Biochemist: A valine follows a pair of prolines in a loop of our target, Aeromonas methionyl-tRNA formyltransferase, and both chains of an antibody Fv are modelled against it.

The target sequence is: MSDSNENGFKQIMPADGWYFRHETAQQNGEFVLYRLAAWALTHDGKVIGLVAANFQDQRPQRLITVPPVAGVYKHADDLNIHEKDYLRERRLTSAFVD

The starting Fv is: VH: EVQLVESGGSVVQPGRALRLSCAASGITGTVLLDYWVRQAPGKGLEWLGVIIIIGGPKYYADSVKGRFTISRDNSKNTLYLQMNSLRIEDTAVYYCAKLLQDDENLGDRDDVWGQGTTVTVSS VL: QSVLTQPRSVSGSPGQSVTISCTGTSSNIGRYNYVSWYQQHPGKAPKFMIYDVSTRASGVPDRFSGSKSGNTASLIISGLQAEDEADYYCSSYTRSGKWVFGGGTQLTVL

Here is the predicted structure of the unmutated complex.
């Protein structure tokens, strides 16, 4: 586990109820939420979120880092009403849109 | 070996439209970003726009916003740049690029570029 | 014209070190660590050299290194070799959600 070269990280840890919120610059007040599957500790001591990516070709999910953009990590307890509505809408529509 | 091949560049008159394609092969890992960059003759690199693959947000440089559209066809593993209302100043070599994340070492990234396709806008 | 300012040209002799600067603002380089460096030889596509300020891309020799301080990122090339003669571009993520390139620096190895 700790000697694995597969992740390139010092440690992978559970993340329950956490999201990465990215505010899109193209539309005022619009955002995207990425649900974390895990936290990763980098070798230089930083903590970064990992998301489980689903692809439309139905391959097994892969862990990827949050996208390299500005954002903040938020716990489910700290989501506002619009962020909660966002999550409801994604569960009702297809999650894999190009 | 990851390879990106742009196509669709040609000589066109101002005001016309053109669609560029970027065919990818040999991809290992996961694509995080798909983006386009251009380089006018004798000039530097100009970032044009991006798709953030997970979630799908798109961003464009102000110089092309409203005229250019980036899209993907996952079944063909192809990225597109639709260019409308072309201007003389859009004359450039156009590159597609992909930021890849290694599936085993998630901190490792590679940014792969095509060789470019030339668009000339002249009257 | 470019949001990120690079010197137009720099030069050095084989075996020496050079530094190429990339100066932005508190809205890009000063705010985010999404800074990359690219090498471009004439007639070729840019090559990914450095990302996240200081991380070398795969296959890039360790004589290339990156850093930043305040609003200025730096590419340091030690032990200059003839093949390092190329144009070098920085890039950065910006507060507006877009990426920008620097104007480019022509490195000459004399």
């Amino acid at each position: 586990m700790s000697d694995s070269n597969e992740n390139g990280f010092k440690q992978i840890m559970p993340a329950d109820g956490w999201y990465f919120r990215h505010e899109t610059a193209q539309q005022n007040g619009e955002f995207v939420l990425y649900r974390l599957a895990a936290w990763a500790l980098t070798h230089d001591g930083k903590v970064i979120g990992l998301v489980a990516a689903n692809f439309q070709d139905q391959r097994p999910q892969r862990l990827i880092t949050v996208p390299p953009v500005a954002g903040v990590y938020k716990h489910a307890d700290d989501l506002n009403i619009h962020e909660k509505d966002y999550l409801r809408e994604r569960r009702l529509t297809s999650a894999f849109v190009d | 070996e990851v390879q990106l091949v742009e196509s669709g560049g040609s000589v066109v008159q101002p005001g016309r439209a053109l669609r560029l394609s970027c065919a990818a092969s040999g991809i290992t890992g996961t694509v995080l970003l798909d983006y386009w960059v251009r380089q006018a003759p004798g000039k530097g690199l100009e970032w044009l726009g991006v798709i953030i693959i997970i979630g799908g947000p798109k961003y464009y440089a102000d110089s092309v916003k409203g005229r250019f559209t980036i899209s993907r066809d996952n079944s063909k593993n192809t990225l597109y740049l639709q260019m409308n209302s072309l201007r003389i100043e859009d004359t450039a070599v156009y590159y597609c690029a992909k930021l890849l994340q290694d599936d085993e070492n998630l901190g490792d990234r590679d940014d792969v570029w095509g060789q470019g396709t030339t668009v000339t806008v002249s009257s | 014209q470019s949001v990120l300012t690079q010197p137009r040209s720099v030069s050095g002799s084989p075996g020496q070190s050079v530094t190429i600067s990339c100066t932005g603002t508190s809205s890009n380089i000063g705010r985010y660590n999404y800074v990359s460096w690219y090498q471009q030889h004439p007639g070729k596509a840019p090559k990914f050299m450095i990302y996240d300020v200081s991380t070398r891309a795969s296959g890039v020799p360790d004589r290339f290194s990156g850093s930043k301080s305040g609003n200025t990122a730096s590419l340091i090339i030690s032990g200059l070799q003839a093949e390092d003669e190329a144009d070098y571009y920085c890039s950065s993520y910006t507060r507006s959600g877009k990426w920008v390139f620097g104007g480019g620096t022509q490195l000459t190895v004399l």

Structural biologist: That is target V69. Every structure and binding effect here is computed, and nothing is measured. Numbering runs sequentially along each chain, not by an antibody scheme, and I call the antibody's residues heavy or light.

Biochemist: With the starting Fv as the parent sequence, what does heavy I53L do? This CDR-H2 isoleucine has no consistent target contact.

Structural biologist: Predicted affinity is about the same. The leucine reaches target Y34, I64 and P67, but neighbouring heavy I54 loses its hold on target Y34 and I64, so the gain and loss probably cancel. The parent sequence stays.

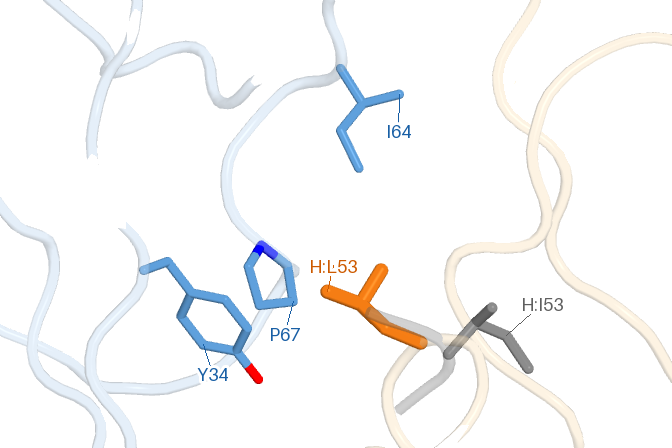
Heavy I53L is shown with target Y34, I64 and P67, the old side chain in gray, the new one in orange and target residues in blue. Each close-up shows one of several predicted models, with close polar atoms joined by dashes; a bond that most other predictions lack is treated as absent in the text.

Biochemist: And light Y34N? That CDR-L1 tyrosine rests against target P68 and V69.

Structural biologist: Predicted affinity decreases. Asparagine only grazes target P68, and a small polar amide is presumably a poor substitute for a ring covering nonpolar proline and valine.

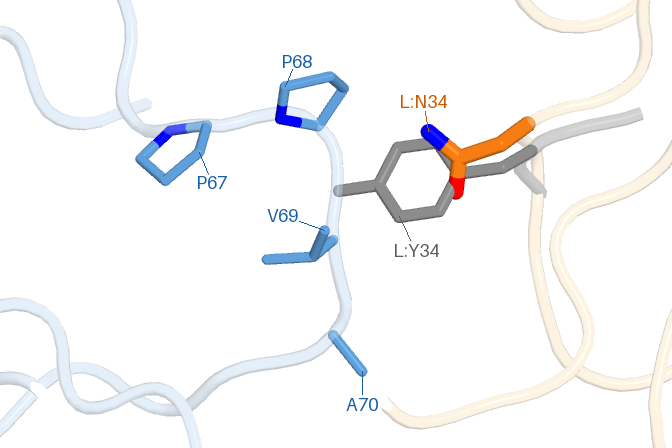
Light Y34N is shown beside target P67, P68, V69 and A70.

Biochemist: What about heavy D103W with light W99A? The CDR-H3 aspartate forms a salt bridge with target R62, and the CDR-L3 tryptophan touches target V69.

Structural biologist: This mutant is far inferior by the score. It has no reliable modelled position on the target, so its contacts are unknown. Losing either the charge pair or the aromatic packing could be responsible.

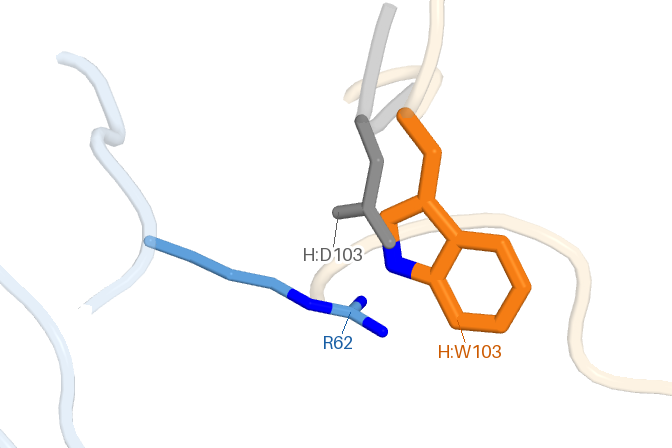
Heavy D103W is shown with target R62.

Biochemist: Take heavy N105F with light Y34R. The CDR-H3 asparagine hydrogen-bonds to the backbone of target G8, while the tyrosine covers target P68 and V69.

Structural biologist: There is a large decrease in predicted affinity, and the complex is too uncertain to read. Phenylalanine cannot make that side-chain hydrogen bond, and arginine would bring charge to a nonpolar patch, but their effects cannot be separated.

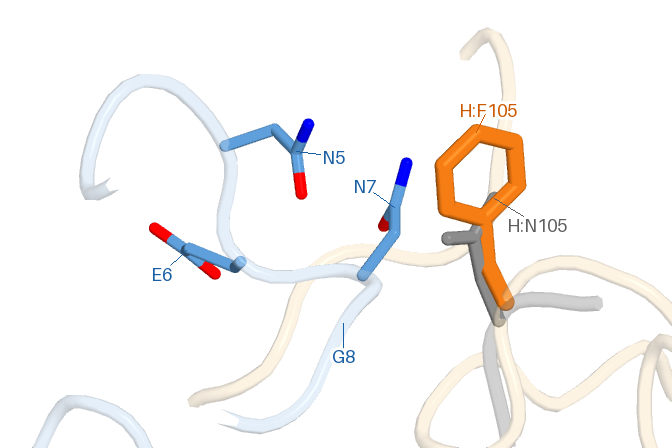
Heavy N105F appears alongside target N5, E6, N7 and G8.

Biochemist: How does heavy I52L with heavy L99H fare? The CDR-H2 isoleucine lies against target P67 and V69, and the CDR-H3 leucine just brushes target P68.

Structural biologist: It is inferior to the parent sequence by the score. Heavy L52 keeps the same partners, while heavy H99 makes no lasting target contact. Such small contact changes do not really explain the result.

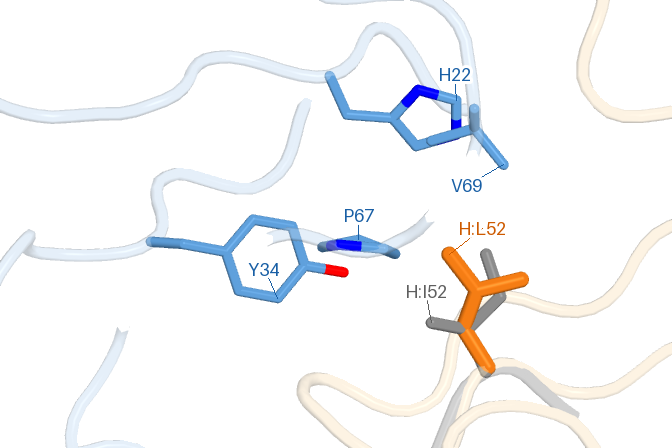
Heavy I52L is shown among target H22, Y34, P67 and V69.

Biochemist: Also in CDR-H2, what of heavy I54V with heavy Y59R? The isoleucine contacts target Y34, V51 and I64, with a backbone hydrogen bond to that Y34. Heavy Y59 hydrogen-bonds to target H22 and leans on T24 and Q26.

Structural biologist: Predicted affinity decreases sharply, and no trustworthy arrangement emerges. Valine may be too short for its patch, or flexible arginine may replace the ring poorly; either could account for it.

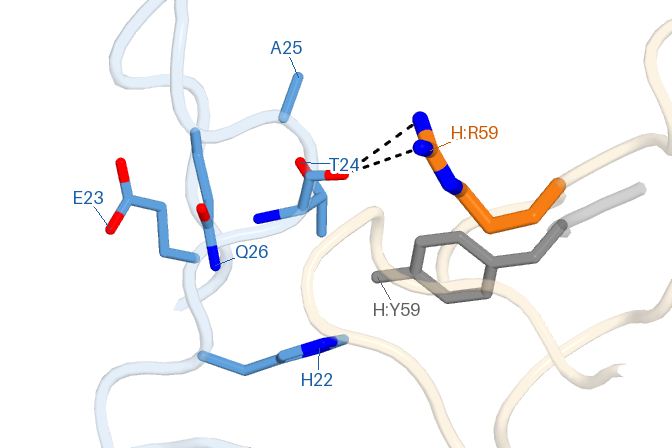
Heavy Y59R is shown along target H22 through Q26.

Biochemist: What happens with heavy G107L and light Y34F? The CDR-H3 glycine scarcely reaches target N7 and F9, and the tyrosine sits on target P68 and V69.

Structural biologist: Predicted affinity increases greatly, and this mutant becomes the parent sequence. Heavy L107 settles against target F9, while light F34 still covers target P68 and V69. Heavy L106 adds packing with target N7 and I64, although heavy L32 leaves I64. Extra nonpolar burial is a plausible cause, and the light-chain hydroxyl looks dispensable, but neither replacement can be credited alone.

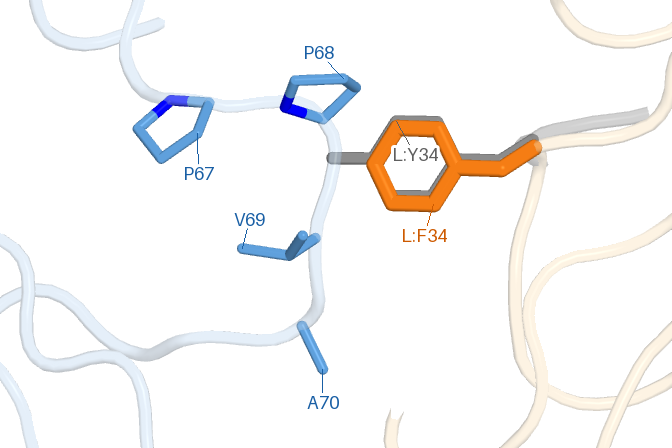
Light Y34F is shown beside target P67, P68, V69 and A70.

Biochemist: Suppose that leucine, now against target F9, changes again, as heavy L107Y?

Structural biologist: By the score, the mutant is far inferior. Tyrosine only skims target G8 and F9, and heavy L106 loses target I64. The larger, polar-tipped ring probably cannot fit where leucine does.

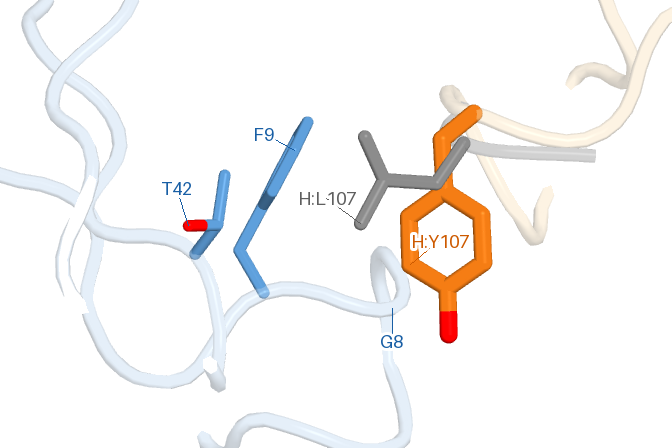
Heavy L107Y appears with target G8, F9 and T42.

Biochemist: And next door, heavy L106V? This leucine nestles among target N7, F9, L50, L63 and I64, and its backbone hydrogen-bonds to that of N7.

Structural biologist: Predicted affinity decreases steeply. Valine touches only target F9 and T65, and the backbone bond disappears, though heavy L107 picks up target T42. A shorter side chain, branched close to the backbone, apparently cannot reach into this hydrophobic cluster.

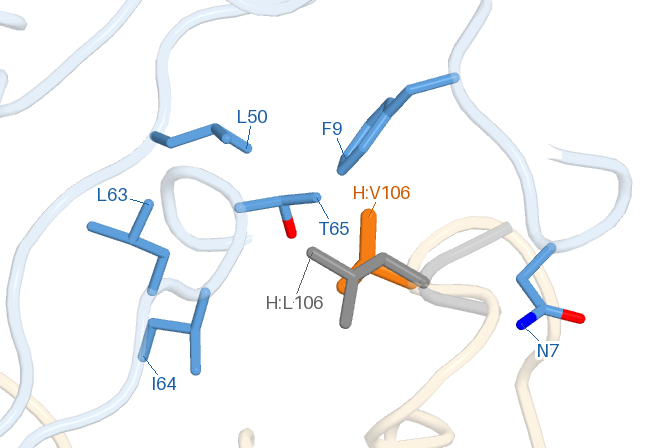
Heavy L106V is shown with target N7, F9, L50, L63, I64 and T65.

Biochemist: Consider heavy N105H with light Y93D. The asparagine now rests on target G8. The CDR-L3 tyrosine covers target V69 and A70 and hydrogen-bonds to the A70 backbone.

Structural biologist: That pair is inferior by the score. Histidine makes only glancing contact with target N7 and G8. Aspartate keeps the hydrogen bond but loses the packing, and new heavy-chain contacts with target H22, T42 and V97 do not compensate. The missing ring may matter, though the histidine could also contribute.

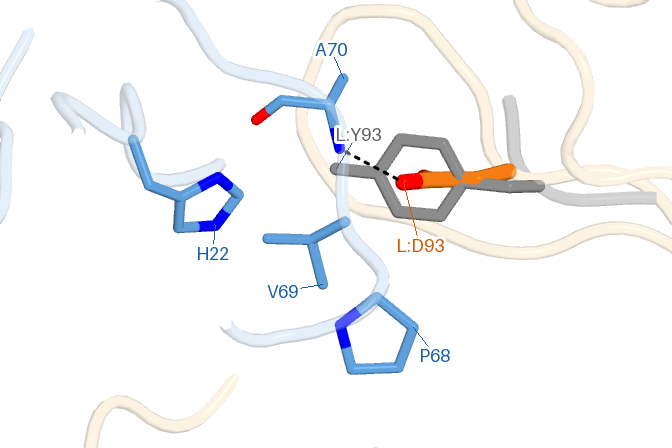
Light Y93D is shown near target H22, P68, V69 and A70.

Biochemist: What about heavy I53S with heavy L106F? In this parent sequence the isoleucine grazes target V97 and D98, and the leucine occupies the cluster around target F9.

Structural biologist: Predicted affinity decreases. Serine just brushes target V97. Phenylalanine retains the backbone bond to target N7 and contact with F9, L50 and L63, but no longer packs against N7 or I64. Taken with the valine result, this suggests a preference for leucine's shape, although serine may share the blame.

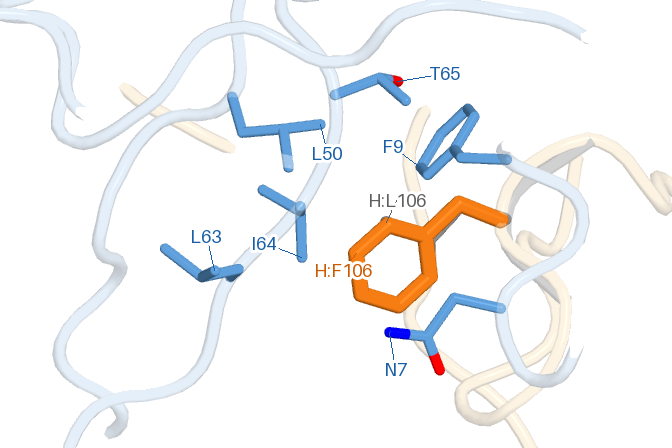
Heavy L106F appears among target N7, F9, L50, L63, I64 and T65.

Biochemist: How about light G97N? This CDR-L3 glycine hardly touches target A25.

Structural biologist: The mutant is superior by the score and becomes the parent sequence. Asparagine hydrogen-bonds to the backbone of target E23. Elsewhere, the heavy G29 backbone gains a hydrogen bond to target R59, and light W99 leaves target V69. The amide probably supplies a polar anchor that glycine, lacking a side chain, cannot.

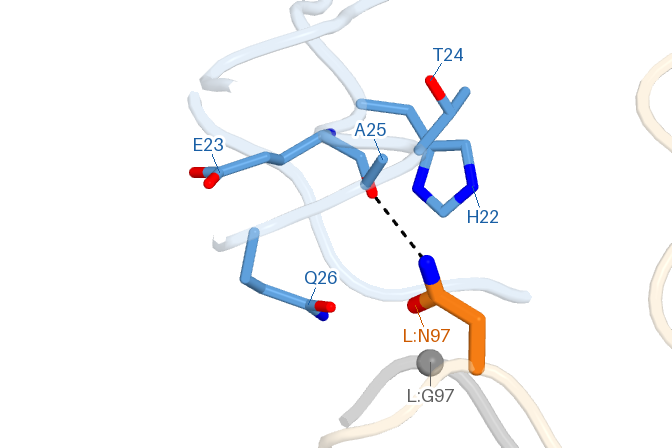
Light G97N is shown along target H22 through Q26.

Biochemist: And light Y32F, where the CDR-L1 tyrosine lies against target A70?

Structural biologist: Predicted affinity is essentially unchanged, so the replacement is not kept. Phenylalanine makes the same contact, suggesting that the ring suffices. Heavy G29 and D103 lose their hydrogen bond and salt bridge to target R59, so those links may contribute little.

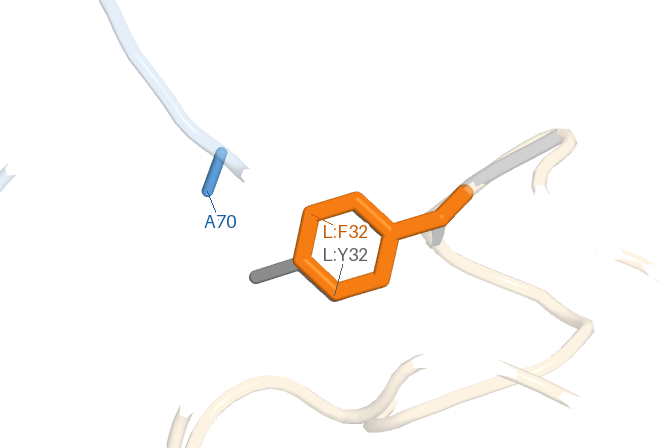
Light Y32F is shown with target A70.

Biochemist: What does light A57P do? That CDR-L2 alanine has no regular partner on the target.

Structural biologist: It is level with the parent sequence by the score and is not carried forward. Proline finds no partner either, which likely explains the indifference.

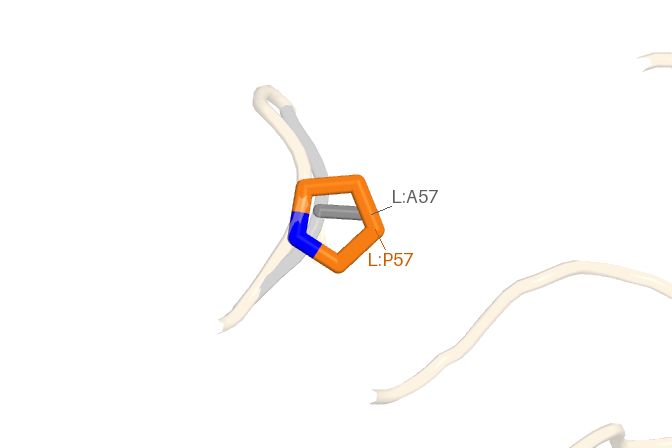
Light A57P is shown with no target residue near enough to draw.

Biochemist: What about heavy L107S with light N97K? The leucine touches target F9, and the asparagine bonds to the target E23 backbone.

Structural biologist: Predicted affinity decreases. Serine hydrogen-bonds to the target G8 backbone, while lysine lies along target H22, E23 and T24 and bonds to the A25 backbone. Heavy L32 loses target P68, and heavy L106 loses target I64. The new polar contacts may not repay the lost hydrophobic packing, but neither replacement is isolated.

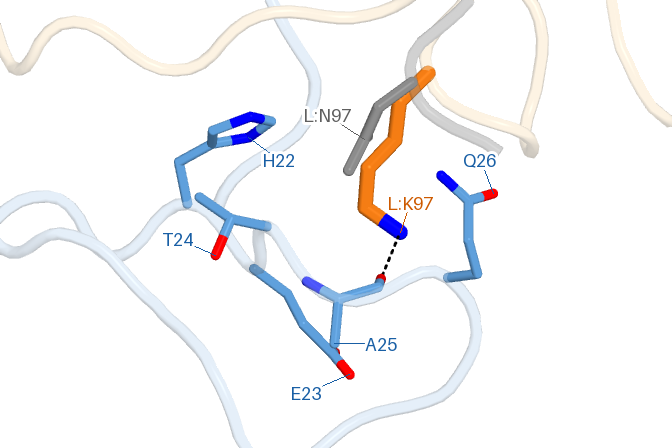
Light N97K appears beside target H22 through Q26.

Biochemist: Which design comes out best overall?

Structural biologist: The one carrying heavy G107L, light Y34F and light G97N. Its predicted affinity is far above that of the starting Fv, and its interface is modelled with confidence.

Its sequence is: VH: EVQLVESGGSVVQPGRALRLSCAASGITGTVLLDYWVRQAPGKGLEWLGVIIIIGGPKYYADSVKGRFTISRDNSKNTLYLQMNSLRIEDTAVYYCAKLLQDDENLLDRDDVWGQGTTVTVSS VL: QSVLTQPRSVSGSPGQSVTISCTGTSSNIGRYNFVSWYQQHPGKAPKFMIYDVSTRASGVPDRFSGSKSGNTASLIISGLQAEDEADYYCSSYTRSNKWVFGGGTQLTVL

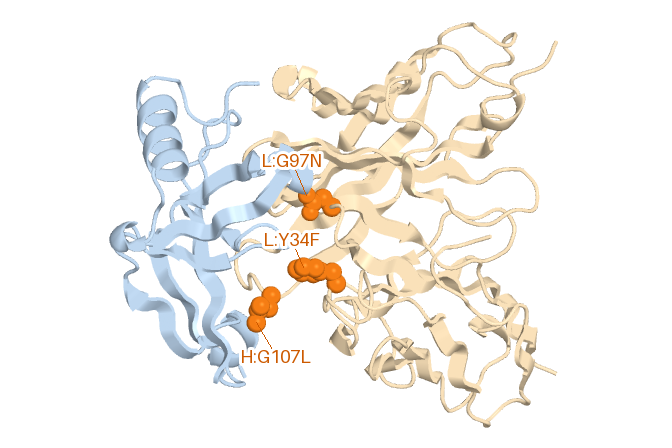
The whole final complex is shown with the target pale blue, the binder pale orange and side chains that differ from the start as orange spheres.

Biochemist: So what does this target want from a binder?

Structural biologist: The predictions favor nonpolar side chains of suitable shape on two patches. Around target F9, L50 and I64, they favor leucine at heavy 106 and 107; valine at the former and tyrosine at the latter are each very costly. On the target loop from P68 to A70, they favor aromatic rings at light 34 and probably light 93, while light 32 accepts tyrosine or phenylalanine.

Beside those patches, they favor asparagine at light 97, bonding to the target E23 backbone. Heavy D103 against target R62, heavy I54 against target Y34 and I64, and heavy Y59 against target H22 also look worth keeping, though that evidence comes from paired replacements. Heavy Q101 and R109 hydrogen-bond to target T65 but are untested. On these predictions, avoid exchanging the packing leucines and rings for small polar or charged residues, and do not assume that a bigger side chain fits better.